The target was an L-2-amino-thiazoline-4-carboxylic acid hydrolase-like protein from Actinomycetes, or possibly one domain of it. The site was a largely helical surface, rich in alanine, leucine and methionine, with aromatic and charged residues among them.

Target sequence: MDEPARHNVRMTLALLAAYQLLGSLDLVRAAFTEPLAEMVRDATTAMLDYAEDPYQAMVDLAKAREEHFFGAGFTFEHAVDDGTRFHQDVHRCLYHEVLAGNGSPELAPVMCAFDGNWIEAIDPDRHGFRFDRATTIGTGGPVCPFHFNRVTASATPAG

Starting design, a 63-residue minibinder with three helices: FKYEDEDDLKFFKRKFKKYYKDFGLKGTVDWLKDFFKKFFIEYYFKHDGEEFKGFLRDLLKKL

The two are predicted to dock like this:
């Protein structure tokens, strides 16, 4: 198990410990997601605003995060990567495995909700791309489809 | 990841329960917010890309 995976297990167990103590998904979600929500959103927006190509900056970050941020407990597939669409499908989620293995799969959506911090930073009009995630493993889906698409194809047909 | 996860769970449960005893529900929730904030700041600086960390670092200096 690499260092990112070890850190992710510790974080997940801290969340689980908080949940077992408080008995409330709402309180745990607030304690977990709220403290950095604005800061992560603002940092992500600043990065996208500064980039010459915000789509590419986000795709590069997403790829780098696979090895360095998420690590060995996650399985990623690049279902599409053609320069205008990047579809990063997550097939194995360490957060869900740890929580379900400890009898608390209902807590996994809290980990999914944390992503709102950077998702909300993306402004398709300003940055020229959209993010879509129709399901997650944590909410009962078979996969987490992290789909990034440039908006040029969806605006008005050239012609 | 089986090897140390039980010890970490026990550690966090004991730590958080001690705070709950001393500060009650609301005080513990407020403390947990600070705990998770510090945990994530450390995590981002250890594990995220240098460009993103630069923007995060700049925002932290303004606090």
């Amino acid at each position: 198990m690499d260092e990112p995976a070890r850190h992710n297990v510790r974080m997940t167990l801290a969340l689980l410990a908080a949940y077992q103590l408080l008995g409330s998904l709402d309180l745990v979600r607030a304690a977990f997601t709220e403290p950095l929500a604005e800061m992560v959103r603002d940092a992500t927006t600043a990065m996208l605003d500064y980039a010459e190509d915000p789509y590419q900056a986000m795709v590069d970050l997403a790829k780098a995060r696979e090895e360095h941020f998420f690590g060995a407990g996650f399985t990623f597939e690049h279902a599409v990567d053609d320069g205008t669409r990047f579809h990063q499908d997550v097939h194995r989620c360490l957060y869900h495995e740890v929580l379900a293995g400890n009898g608390s799969p209902e807590l996994a959506p809290v980990m999914c909700a944390f992503d709102g911090n950077w998702i909300e930073a993306i402004d398709p009009d300003r940055h020229g791309f959209r993010f879509d995630r129709a399901t997650t493993i944590g909410t009962g889906g078979p996969v987490c489809p992290f789909h990034f698409n440039r908006v040029t194809a969806s605006a008005t047909p050239a012609g | 990841f089986k090897y140390e996860d039980e010890d970490d769970l026990k550690f966090f449960k004991r730590k958080f329960k001690k705070y709950y005893k001393d500060f009650g529900l609301k005080g513990t929730v407020d403390w947990l917010k600070d705990f998770f904030k510090k945990f994530f700041i450390e995590y981002y600086f250890k594990h995220d890309g240098e460009e993103f960390k630069g923007f995060l670092r700049d925002l932290l200096k303004k606090l």

All structures and binding effects here were computed rather than measured, and could be mistaken. Each step made substitutions in the baseline, the best binder up to that point.

Step 1 was Asp5Phe + Tyr20Ile, both in the binder's first helix. Asp5 had grazed the target's Val9 and Leu13, and Tyr20 had rested on its Leu21. The variant was predicted to perform worse than the baseline. Phe5 packed against the target's Met1, Val9 and Leu13, while Ile20 only brushed Leu21 and Leu22. The shorter side chain at 20 may have cost more than the new ring gained, but the two were not separated.

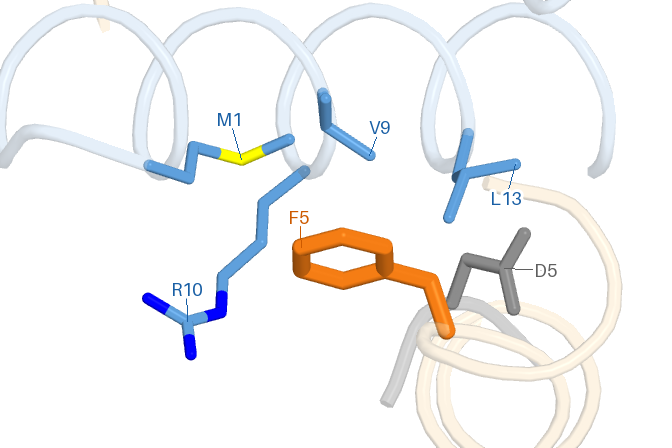
Asp5Phe beside the target's Met1, Val9, Arg10 and Leu13, with the old side chain gray, the new one orange and target residues blue. Throughout, dashed lines are the polar contacts of just the one model drawn; the text follows the consensus of the predictions, so the two can differ.

Step 2 tried Asp5Ile alone, at the same loose contact with the target's Val9 and Leu13. Bearing this substitution, the binder was expected to bind with about unchanged strength. Ile5 settled against Leu13, so a little extra hydrophobic contact there seemed to be worth little.

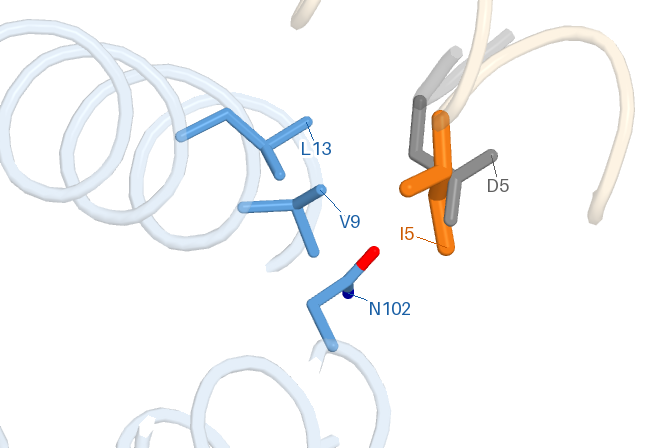
Asp5Ile with the target's Val9, Leu13 and Asn102.

Step 3 combined Lys33Tyr in the second helix with Leu59Ser in the third. Lys33 had lain against the target's Ala31 and Pro35 and formed a salt bridge with Glu34; Leu59 had covered its Met39, Asp42 and Ala43. In the model, the mutant looked like a step backward. Tyr33 kept the packing, added Ala30 and hydrogen-bonded to Glu34, but Ser59 was too small to cover leucine's patch. Either that gap or the lost charge pair could have been responsible.

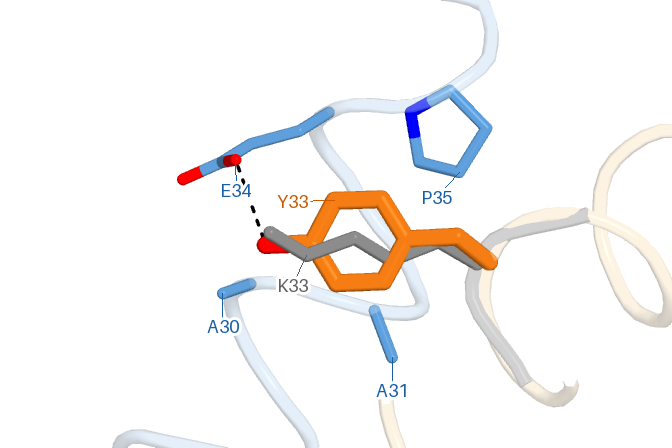
Lys33Tyr with the target's Ala30, Ala31, Glu34 and Pro35.

Step 4 was Asp5Leu + Asp48Glu. Asp5 had skimmed the target's Val9 and Leu13, while Asp48, in the loop before the third helix, had touched its Phe69 and formed a salt bridge with Arg65. Predicted performance was on par with the baseline. Leu5 packed against Val9 and Leu13, and Glu48 reproduced the aspartate's contacts, suggesting that either acid could reach the arginine.

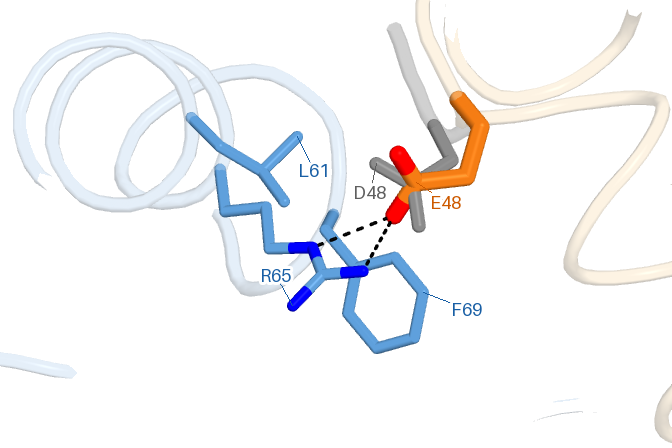
Asp48Glu with the target's Leu61, Arg65 and Phe69.

Step 5 was Phe12Met + Leu32Ile. Phe12, in the first helix, had lain across the target's Arg10 and Ala14, and Leu32, in the second, had touched its Ala18. The binder was predicted to bind far less strongly. Ile32 kept Ala18 and added Leu22, but Met12 held only Ala14, and the binder's Asp8 lost its salt bridge to Arg10. A flexible methionine may have been a poor replacement for a flat ring, though the β-branched isoleucine could also have strained its helix.

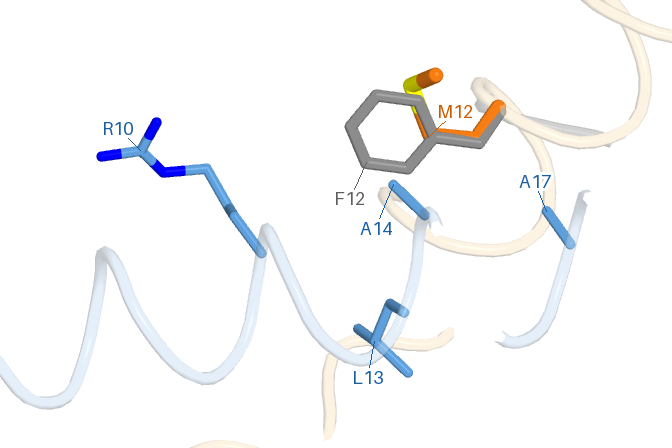
Phe12Met with the target's Arg10, Leu13, Ala14 and Ala17.

Step 6 made Leu25Gln + Phe35Trp in the second helix. Leu25 had been at the fringe of the target's Leu22 and Leu27, and Phe35 had touched its Ala14. The computed result looked like a wash. Gln25 leaned on Leu27 and Trp35 stayed on Ala14, so there was apparently room for a polar group at 25 and a larger ring at 35.

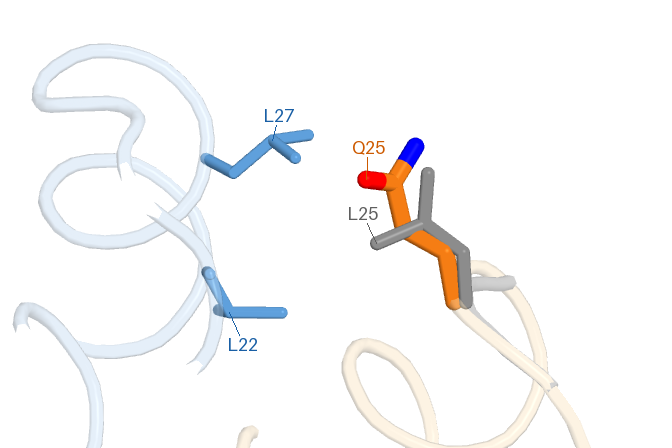
Leu25Gln with the target's Leu22 and Leu27.

Step 7 was Phe12Val + Lys17Asp, replacing the ring over the target's Arg10 and Ala14 and a lysine that scarcely reached its Leu21. The variant was predicted to perform far worse than the baseline. It could not be placed reliably on the target, so no new contacts could be read. Valine probably left much of the ring's space empty, and both new residues are poor helix formers.

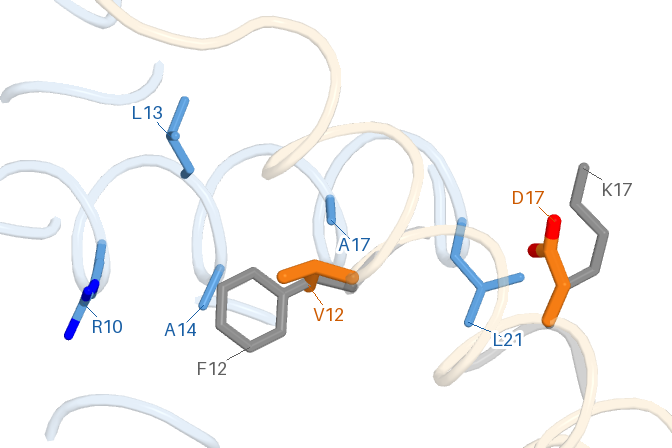
Phe12Val + Lys17Asp with the target's Arg10, Leu13, Ala14, Ala17 and Leu21.

Step 8, Asp8Arg, reversed the charge of a first-helix residue that had formed a salt bridge with the target's Arg10. Modelled binding strength was about unchanged. Arg8 brought like charges close together, yet packed against the target's Arg10 and Leu13. The salt bridge therefore seemed dispensable, and its loss an unlikely sole explanation for step 5.

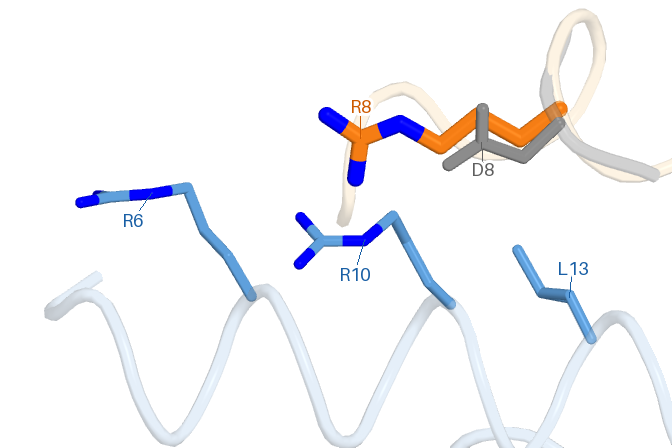
Asp8Arg with the target's Arg6, Arg10 and Leu13.

Step 9 was Lys13His + Phe16Ile, in the first helix. Lys13 had touched the target's Ala17 and hydrogen-bonded to Gln20, while Phe16 had covered its Ala14, Ala17 and Ala18. This too looked like a wash in the predictions. His13 kept the hydrogen bond, Ile16 gave up Ala14, and both reached Leu21. Hydrophobic cover over these alanines apparently did not have to be aromatic.

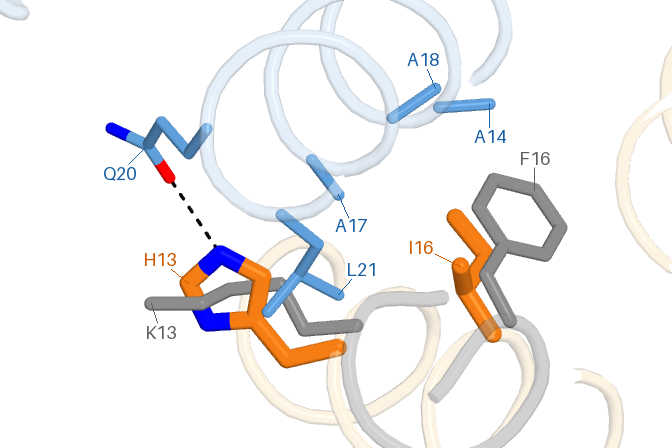
Lys13His + Phe16Ile with the target's Ala14, Ala17, Ala18, Gln20 and Leu21.

Step 10 was Phe1Tyr + Lys33Glu. The N-terminal Phe1 had rested on the target's Met1, Gly73 and Leu94, and Lys33 had paired with its Glu34 beside Ala31 and Pro35. Predicted performance fell below the baseline. Tyr1 found no stable contact, and Glu33 kept the packing without the salt bridge. Both variants at 33 had removed the positive charge and fared worse, but each came with another lost contact that might explain it.

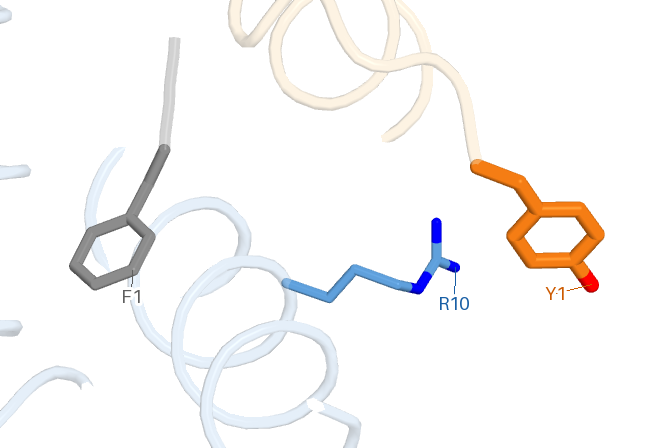
Phe1Tyr with the target's Arg10, the old binder overlaid on the new binding position.

Step 11 was His47Leu alone. At the end of the second helix, His47 had nestled among the target's Glu3, Pro4, His7 and Phe69 and hydrogen-bonded to the backbone of His68. The binder was expected to bind less strongly. Leu47 merely grazed Phe69, and the binder's nearby Asp48 and Phe52 also lost packing. This partly polar niche seemed to suit a flat ring with a polar edge better than a branched aliphatic chain.

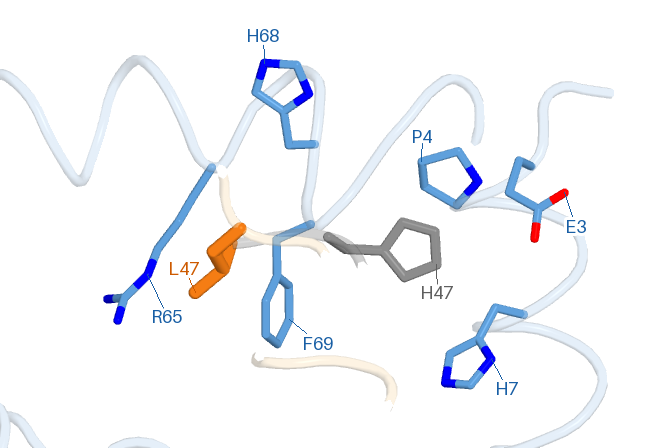
His47Leu with the target's Glu3, Pro4, His7, Arg65, His68 and Phe69.

Step 12 was Leu25Met + Phe52Leu. Leu25 had lightly touched the target's Leu22 and Leu27; Phe52, in the third helix, had sat on its Ala43, Thr44 and Met47. The mutant looked like a setback in the model. Met25 remained marginal, while Leu52 left the ring's patch and only brushed the target's Leu61. Since position 25 had seemed tolerant, lost bulk at 52 was the likelier cause.

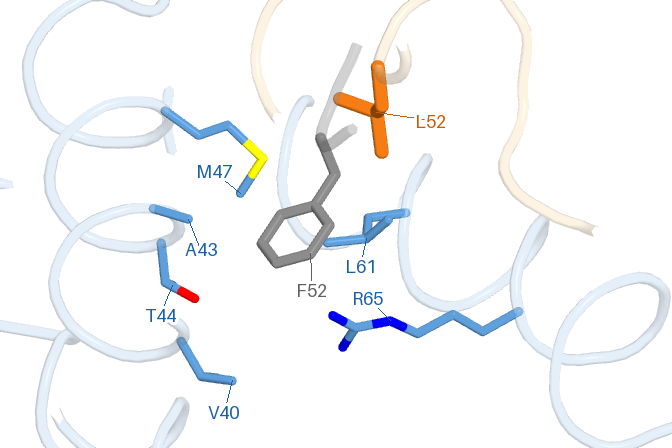
Phe52Leu with the target's Val40, Ala43, Thr44, Met47, Leu61 and Arg65.

Step 13 was Leu25Ile + Tyr44Leu, changing the same fringe residue and a second-helix tyrosine that had met the target's Val40, Phe69 and Phe114. The variant was predicted to match the baseline, roughly. Ile25 packed against the target's Leu22 and Leu27, whereas Leu44 retained only Phe69. Either the tyrosine's wider reach mattered little, or the gain at 25 offset its loss.

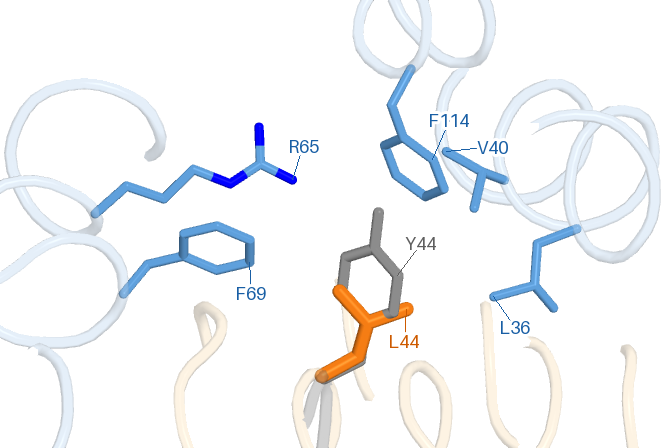
Tyr44Leu with the target's Leu36, Val40, Arg65, Phe69 and Phe114.

Step 14 was Phe12Ile + Tyr20His, replacing the ring on the target's Arg10 and Ala14 and the ring on its Leu21. Predicted binding was weaker. His20 still touched Leu21, and Ile12 met the target's Leu13, Ala14 and Ala17 but not Arg10. Cover of the arginine may have mattered more than extra packing along that helix, although a cost at 20 could not be excluded.

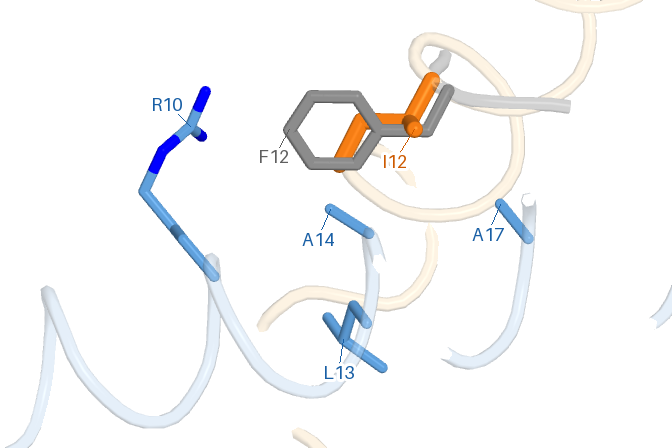
Phe12Ile with the target's Arg10, Leu13, Ala14 and Ala17.

Step 15 was Leu63Gln, at the C-terminal residue, which had touched the target's Met39. The mutant looked like an improvement in the predictions and became the baseline. Gln63 touched the same methionine and nothing else shifted, so the contacts did not explain the gain. A polar side chain may simply have suited the chain's end.

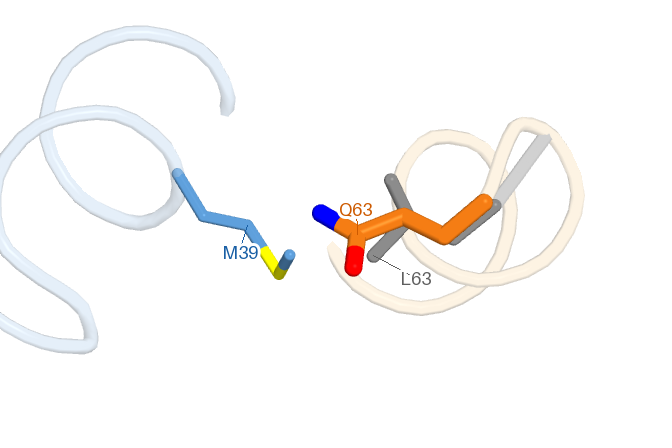
Leu63Gln with the target's Met39.

Step 16 added Glu4Val, at a first-helix position with no lasting target contact. The variant was predicted to perform on par with the new baseline, and the substitution was not kept. Val4 reached the target's Leu13, but as at position 5, packing there brought no evident benefit.

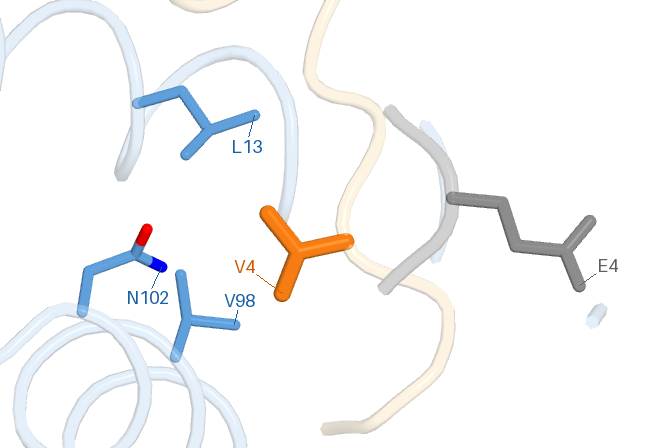
Glu4Val with the target's Leu13, Val98 and Asn102.

Step 17 was Phe40Gln + His47Tyr, both in the second helix. Phe40 had sat among the target's Met11, Phe32, Leu36 and Phe114. His47 had packed against its Glu3, Pro4, His7 and Phe69, with hydrogen bonds in this baseline to His7 and the His68 backbone. The binder was predicted to bind more strongly, and both substitutions were carried forward.

Gln40 kept Phe114 and hydrogen-bonded to the backbone of the target's Phe32. Tyr47 preserved the histidine's packing without its hydrogen bonds, suggesting that a ring was what leucine had lacked. The binder's Tyr43 also reached the target's Phe114, and its Tyr44 gained a hydrogen bond to Asn117. Glutamine may have supplied a polar anchor while making room for these neighbours, but neither substitution was tested alone.

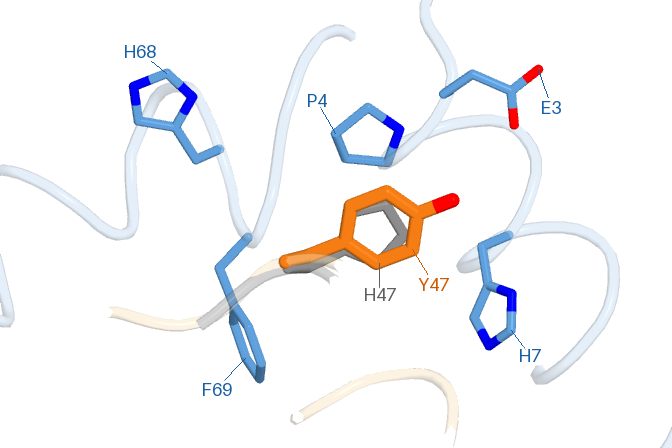
His47Tyr with the target's Glu3, Pro4, His7, His68 and Phe69.

Step 18 was Phe12Tyr + Phe55Lys. Phe12 had by then covered the target's Arg10, Leu13 and Ala14, and Phe55, in the third helix, its Ala43, Ala46, Met47 and Tyr50. The modelled mutant looked like a step backward. Tyr12 held only Ala14, and Lys55 lost Tyr50 while bringing a charge to a mostly nonpolar patch. The added hydroxyl may have displaced the ring at 12, but either change could have been costly.

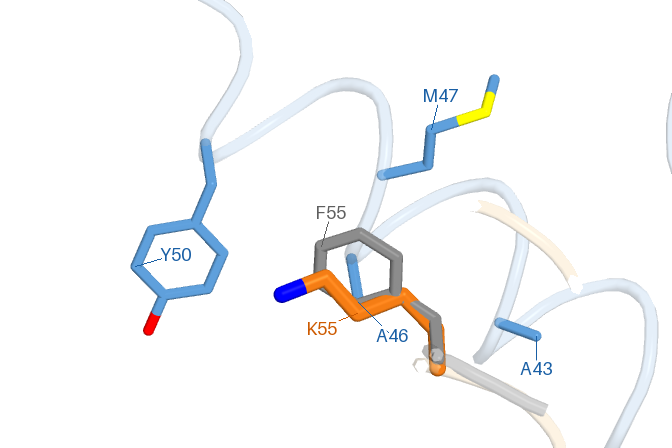
Phe55Lys with the target's Ala43, Ala46, Met47 and Tyr50.

Step 19 was Lys13Gln, where the lysine had touched the target's Ala17 and Gln20 and hydrogen-bonded to the latter. Predicted performance was level with the baseline, which stayed in place. Gln13 kept Ala17 and the hydrogen bond, as histidine had, so a polar group seemed to suffice without a positive charge.

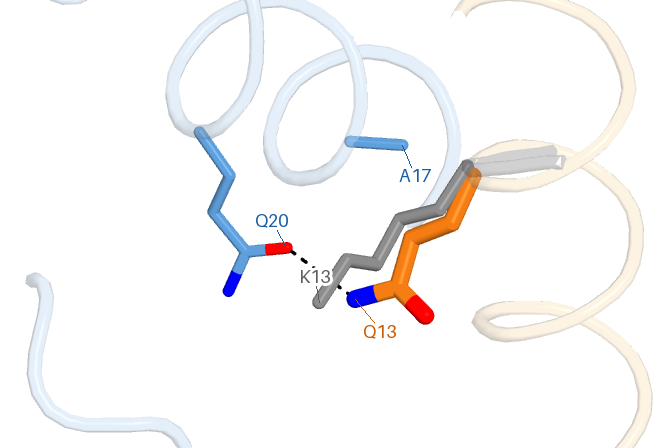
Lys13Gln with the target's Ala17 and Gln20.

The best design overall was the one from step 17, carrying Phe40Gln + His47Tyr + Leu63Gln. It was predicted to bind better than the start, with a confidently modelled interface.

Final sequence: FKYEDEDDLKFFKRKFKKYYKDFGLKGTVDWLKDFFKKFQIEYYFKYDGEEFKGFLRDLLKKQ

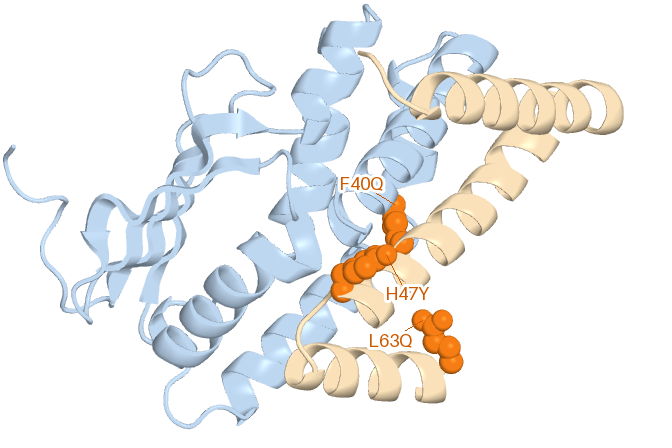
The final complex, with the target pale blue, the binder pale orange and the side chains that differ from the start as orange spheres.

The predictions favored phenylalanine at binder position 12, over the target's Arg10 and Ala14. Every replacement fared worse, even tyrosine, though each came with a second substitution. They also favored a ring at 47 beside the target's Pro4, His7 and Phe69, best as tyrosine together with Gln40, and glutamine at 63. Paired substitutions gave more tentative support for large hydrophobic residues at 52, 55 and 59 along the target's Met39 to Tyr50, and for keeping Tyr20 and Lys33. The binder's Phe36, Phe39 and Tyr43 made broad contacts but were never varied.

The models accepted either acid at 48, several hydrogen-bonding side chains at 13, and considerable variety at 8 and 25. They gave no reward for added hydrophobic contact at 4 or 5. The changes they argued against were mainly leucine at 47, any departure from Phe12, and smaller or charged side chains on the third helix's hydrophobic face.